Biochemist: A tryptophan sits on a strand in the middle of this site, and the target is a PilZ domain-containing protein from the Parcubacteria group.

Its sequence is: MNHGDERRKSYRANCNLNVGVSGDGKEVRAESLDISETGFKLRSHRRFVPDTRYELSFTLSPEVANIDCVATVAWINKIDDPDIFLTGFTFSEMSQENLLKIRQFIEEKGNSQDDI

The starting minibinder is: SEEEFERRFYEVARRLLEEGEGMSDEEYDRLVEEMKNLLIARGVFVYPSDNAIKEFLEEGREEGMSPEEFLEFIRNEAQ

Modelled complex:
């Protein structure tokens, strides 16, 4: 069934997820500020390396199984605090099953945030 | 100045969004580099990768964004 309110792939839902970011056998905890079907923005004390692939692990809600994926650093910005970074990640390896979980999460968040 | 940045950014963005599919790879890469440098010089990003700029442009073309909408889209991505 087709409906006229299909959201863009780049539409981002606000969230606060704890994300494990792994590279070279080390894991760093970061906080997501949003999520879309194509990536998300993480806040952390670590400056990640541009154009580098990292393994990510996060859970969307207690009822959804953990998501493991690979993402690539797309951009880096710095908040006024010199120890806090924002990093844009683009999902590089994301299973279709996990993508559908993200899509459903975004739709649920959009309904609860944008409804009157 | 913000006015000079916007004028040049809109010119580069218009060309990439409207003409990019018919543009030579060399000219495309040159304009992408210019856009990247403009965004860095203005402080929109500390570091945007070349691939990130190209992905932003692909989305802008798919969505039919004007240069003004595209700049706002990028600024929203950066914060």
């Amino acid at each position: 069934m087709n409906h006229g309110d299909e959201r863009r792939k780049s539409y981002r839902a606000n969230c606060n997820l704890n994300v494990g970011v792994s590279g070279d056998g080390k894991e760093v905890r970061a906080e997501s500020l949003d999520i879309s079907e194509t990536g998300f923005k993480l806040r952390s004390h670590r400056r990640f390396v541009p154009d580098t692939r990292y393994e990510l692990s996060f859970t969307l809600s207690p009822e959804v199984a953990n998501i493991d994926c690979v993402a690539t650093v797309a951009w880096i910005n710095k908040i006024d605090d010199p120890d806090i970074f924002l990093t844009g990640f683009t999902f590089s390896e994301m299973s279709q099953e996990n993508l559908l979980k993200i899509r459903q999460f975004i739709e649920e968040k959009g309904n609860s945030q944008d409804d009157i | 100045s913000e006015e000079e940045f916007e004028r040049r950014f809109y010119e580069v963005a218009r060309r990439l969004l409207e003409e990019g599919e018919g543009m030579s790879d060399e000219e495309y890469d040159r304009l992408v580099e210019e856009m990247k440098n403009l965004l860095i010089a203005r402080g929109v990003f500390v570091y945007p990768s070349d691939n990130a700029i190209k992905e932003f442009l692909e989305e802008g073309r798919e969505e039919g964004m004007s240069p003004e909408e595209f700049l706002e889209f990028i600024r929203n991505e950066a914060q």

How do they meet?

Structural biologist: Every structure and binding outcome here is a computed prediction, not a measurement. A short binder strand and the following loop make backbone hydrogen bonds with target I76 and A74, either side of that tryptophan, W75. Two binder helices add contacts.

Biochemist: What does F45Q+S49M do?

Structural biologist: Binder F45 rests on target W75, and S49 hydrogen-bonds to the backbone of target A74. The variant comes out behind the start in the prediction. It has no reliable placement, and either mutation could be responsible.

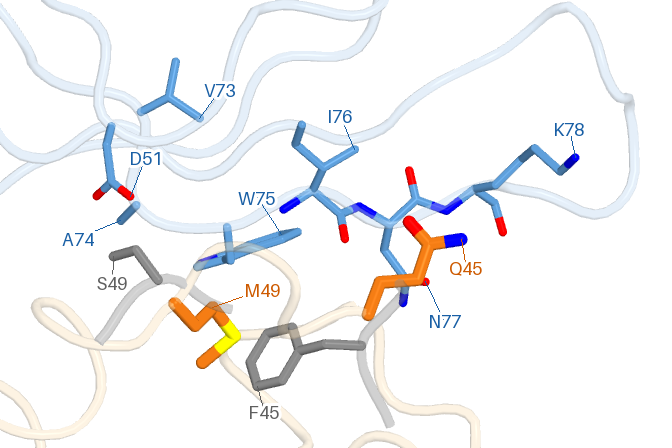
F45Q+S49M is laid onto the earlier pose near target A74 and W75, with old side chains gray, new ones orange and target residues blue. Throughout, dashed lines are the polar contacts of just the one model drawn; the description keeps to bonds found in a majority of the models.

Biochemist: And V46Y+E59Y?

Structural biologist: Binder V46 pairs with target I76 and touches target N77, while E59 hydrogen-bonds to target S10. The combination is predicted to be deleterious, with a pose too uncertain to explain why.

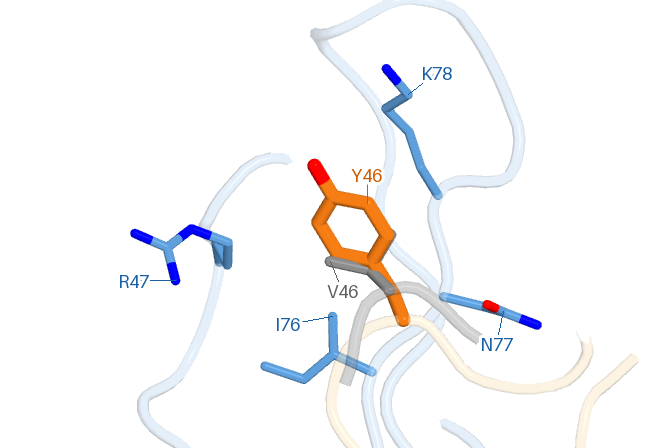
V46Y is shown beside target I76, N77 and K78.

Biochemist: What about E77R?

Structural biologist: Binder E77 forms a salt bridge with target R12. The variant comes out ahead in the prediction and becomes the best design so far. The arginine lies against R12 despite their like charges, and its backbone hydrogen-bonds to target K41. That packing and bond may outweigh the repulsion.

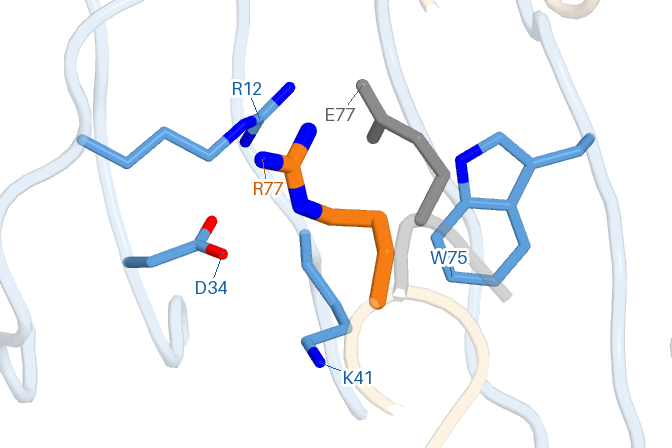
E77R is shown with target R12, D34 and K41.

Biochemist: With E77R carried forward, how does V44A+R77Q fare?

Structural biologist: The backbone of binder V44 bonds to target N77, and binder R77 meets target R12 and K41. This variant falls far behind in the prediction. No dependable pose emerges, and the two effects cannot be separated.

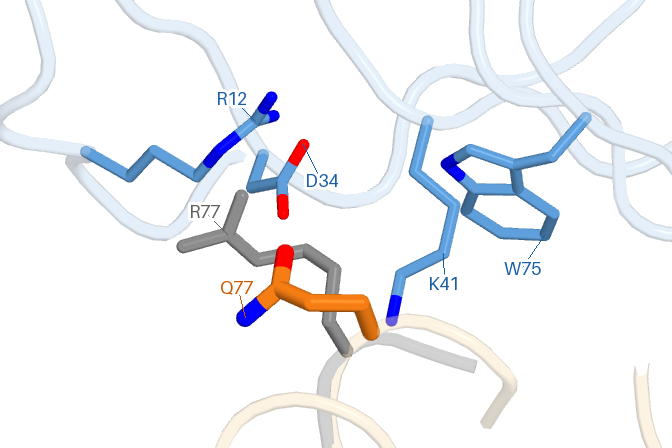
R77Q is overlaid on the earlier pose near target R12 and K41.

Biochemist: What happens with F45L+A52V?

Structural biologist: Binder F45 contacts target W75, and A52 sits against target A74. The pair is predicted to be strongly deleterious, leaving the docking uncertain. Both replacements are hydrophobic, so shape may matter at one or both positions.

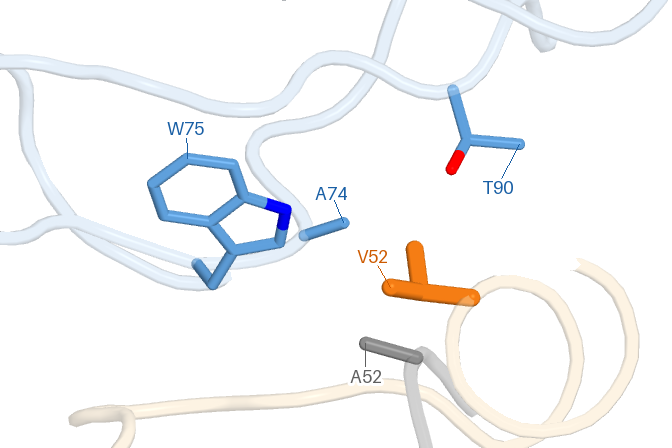
A52V appears beside target A74, W75 and T90.

Biochemist: And F45H alone?

Structural biologist: This swaps the ring lying on target W75. It comes out far behind in the prediction, without a trustworthy pose. Histidine is aromatic but smaller and more polar, so it probably covers the tryptophan less well.

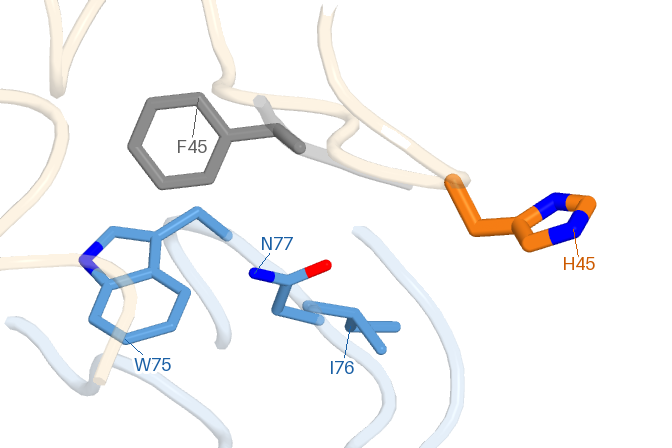
F45H is laid onto the earlier pose beside target W75.

Biochemist: How about F45Q by itself?

Structural biologist: Again the phenylalanine against target W75 is replaced, and the change is predicted to be strongly deleterious. The binder cannot be placed reliably. A flexible polar amide is presumably a poor substitute for a flat nonpolar ring.

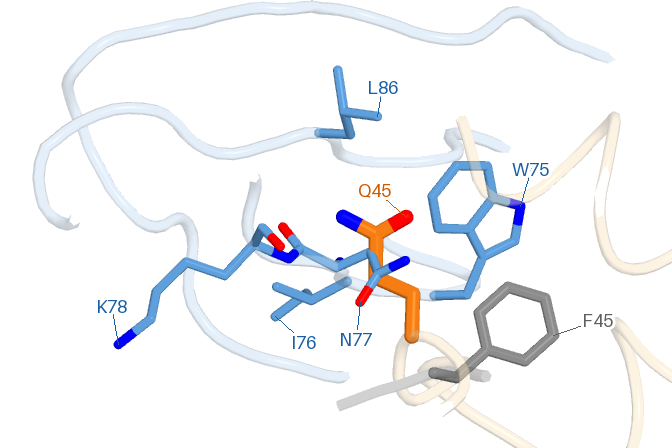
F45Q is overlaid on the earlier pose near target W75 and L86.

Biochemist: What does A52Q+A78P give?

Structural biologist: Binder A52 touches target A74, and the backbone of binder A78 bonds to target N77. The variant lands far behind in the prediction, its pose unresolved. Glutamine might crowd the contact, or proline might distort the helix end.

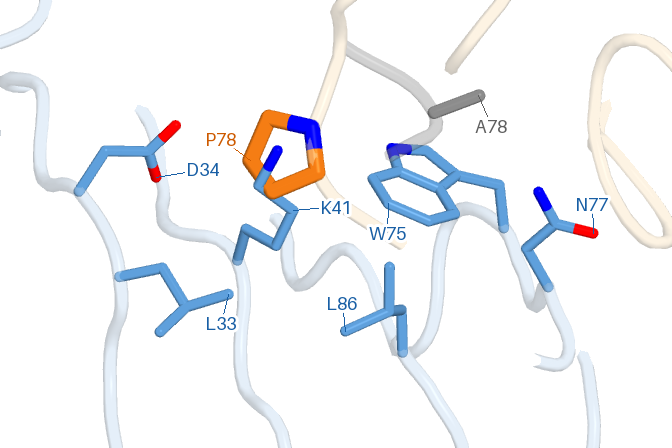
A78P is placed on the earlier pose near target K41, N77 and L86.

Biochemist: And V46L+Y47W?

Structural biologist: Both binder residues pair with the backbone of target I76. V46 also touches target N77, while Y47 lies against target P50 and D51 and hydrogen-bonds to the latter. The combination is predicted to be beneficial, and both mutations join the best design so far.

The strand pairing persists. L46 contacts target I76, N77 and K78, while W47 gives up the D51 hydrogen bond but spreads across target P50, D51 and V73 through I76. Broader packing along this largely nonpolar stretch probably helps, though neither mutation can take sole credit.

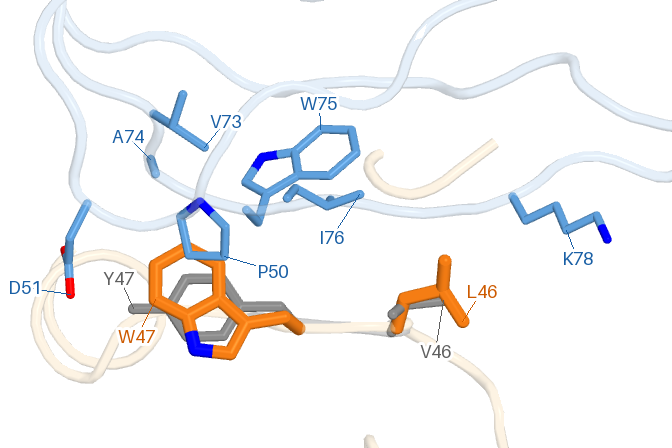
V46L+Y47W is shown against target P50, D51, V73 through I76, and K78.

Biochemist: From there, what does S49Y do?

Structural biologist: Binder S49 hydrogen-bonds to the backbone of target A74. Tyrosine comes out far behind in the prediction, with no credible docking. Its ring may be too bulky where the two backbones approach closely.

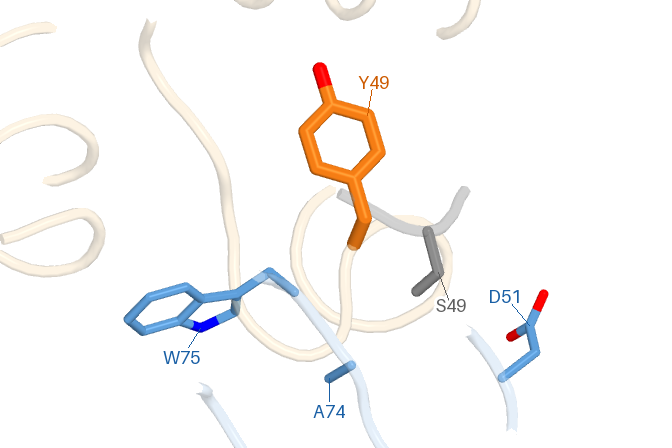
S49Y is laid onto the earlier pose near target D51 and A74.

Biochemist: What about E63Q?

Structural biologist: Binder E63 only grazes target R7. The mutation is predicted to be neutral and is not kept. Glutamine just brushes target S10, suggesting that this peripheral position contributes little either way.

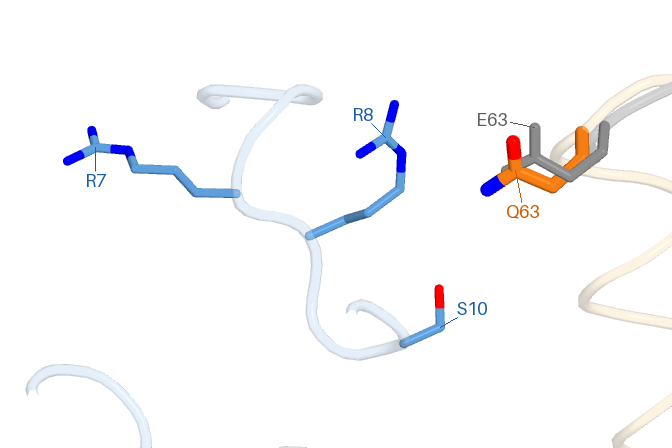
E63Q appears with target R7, R8 and S10.

Biochemist: How does W47E+A78R fare?

Structural biologist: Binder W47 covers the patch around target P50 and V73, and binder A78 bonds through its backbone to target N77. The pair is predicted to be strongly deleterious, and its placement is unclear. Glutamate would remove the large ring and bring negative charge near target D51, although A78R may also contribute.

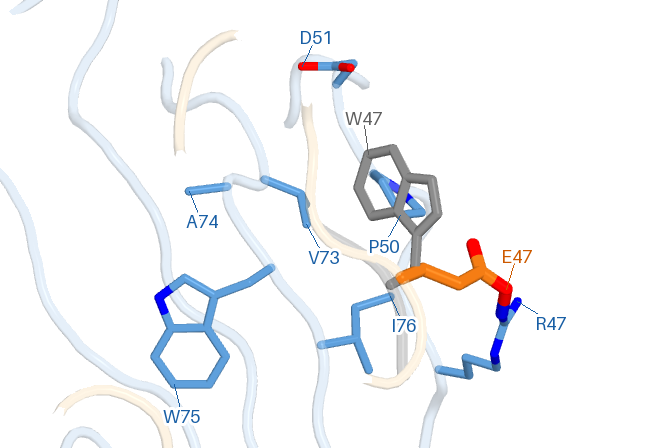
W47E is shown near target P50, D51 and V73.

Biochemist: And R77D?

Structural biologist: Binder R77 lies along target R12, with its backbone bonded to target K41. Aspartate comes out far behind in the prediction and yields no reliable pose. Since glutamate also trails arginine, reach and packing seem to matter more here than complementary charge.

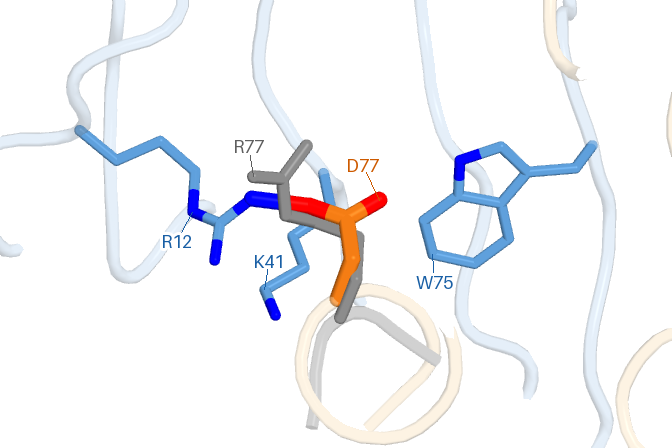
R77D is shown with target R12, K41 and W75.

Biochemist: What happens with P48V+S49N?

Structural biologist: Binder P48 makes only glancing contact with target A74 and W75, and S49 bonds to the A74 backbone. This variant comes out far ahead in the prediction, so both mutations are carried forward.

V48 now packs against target W75. N49 keeps the backbone pairing with target A74, rests against that residue and hydrogen-bonds to target D51, the partner lost with Y47W. The added packing, the polar bond or both could explain the gain.

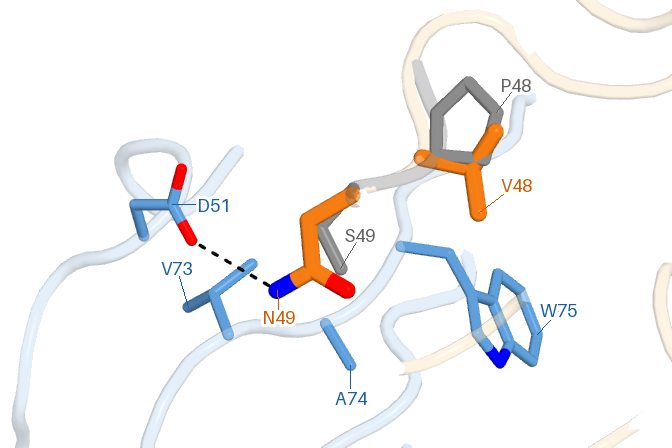
P48V+S49N is shown beside target D51, A74 and W75.

Biochemist: What about N49I+A78S?

Structural biologist: Binder N49 bonds to target D51 and A74, and binder A78 to target N77. Together the mutations are predicted to be strongly deleterious, with no settled pose. An isoleucine side chain cannot hydrogen-bond to D51, a plausible cause, but the serine's effect is not isolated.

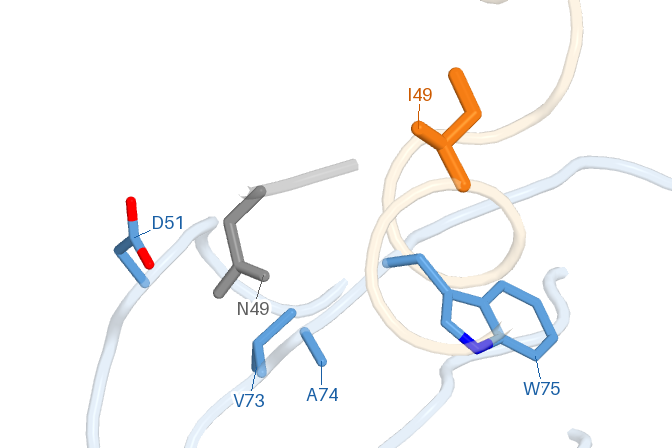
N49I is overlaid on the earlier pose near target D51 and A74.

Biochemist: And F45W+Q79Y?

Structural biologist: Binder F45 sits on target W75, and the backbone of Q79 bonds to target K41. The prediction puts this variant far behind. W45 touches target W75 and N77, and Y79 keeps its backbone bond, but binder R77 loses its own bond to K41. Larger rings may shift the binder's end, though the contacts hardly explain so large a drop.

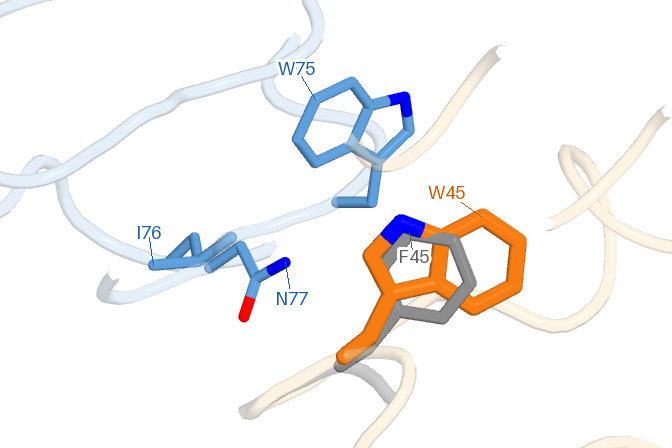
F45W appears beside target W75, I76 and N77.

Biochemist: What does L46F+A52Y do?

Structural biologist: Binder L46 contacts target I76, N77 and K78, and A52 touches target A74. The variant is predicted to be strongly deleterious. F46 additionally reaches target R47, and Y52 reaches target W75, yet the bond from binder R77 to target K41 disappears again. Extra bulk may add local contacts while disturbing the fit elsewhere.

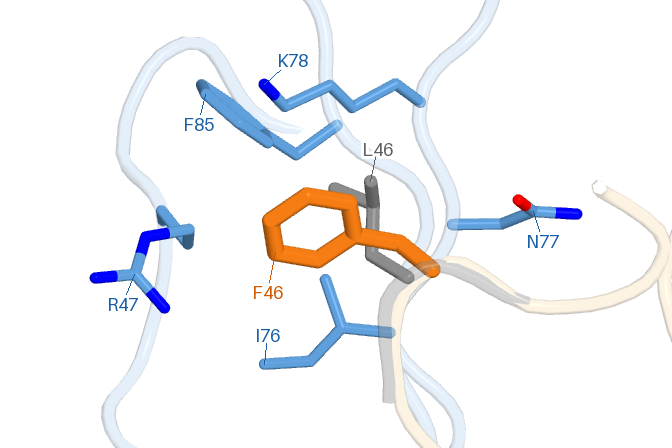
L46F is shown among target R47, I76, N77 and K78.

Biochemist: Which design is best overall?

Structural biologist: The one carrying V46L+Y47W+P48V+S49N+E77R. It comes out far ahead of the start in the prediction, with a confidently modelled interface.

Its sequence is: SEEEFERRFYEVARRLLEEGEGMSDEEYDRLVEEMKNLLIARGVFLWVNDNAIKEFLEEGREEGMSPEEFLEFIRNRAQ

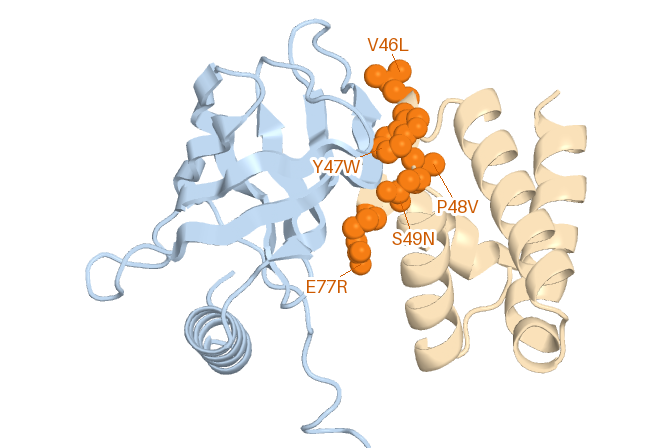
The whole final complex shows the target in pale blue and the binder in pale orange, with side chains that differ from the start as orange spheres.

Biochemist: So what does this target want from a binder?

Structural biologist: The predictions favor backbone pairing with target I76 and A74, supported by well-fitted nonpolar side chains. On the binder, that means phenylalanine at 45 and valine at 48 against target W75, leucine at 46, and tryptophan at 47 reaching toward target P50. Asparagine at 49 supplies a partner for target D51, though the gains at 46 through 49 come only as pairs. Arginine suits binder position 77, beside target R12.

They disfavor polar replacements at binder position 45, tyrosine at 49 and acids at 77, even with a positive neighbor. Alanine remains the safer choice at binder positions 52 and 78, although that evidence comes from double mutations. Avoid added bulk that costs the backbone bond from binder R77 to target K41.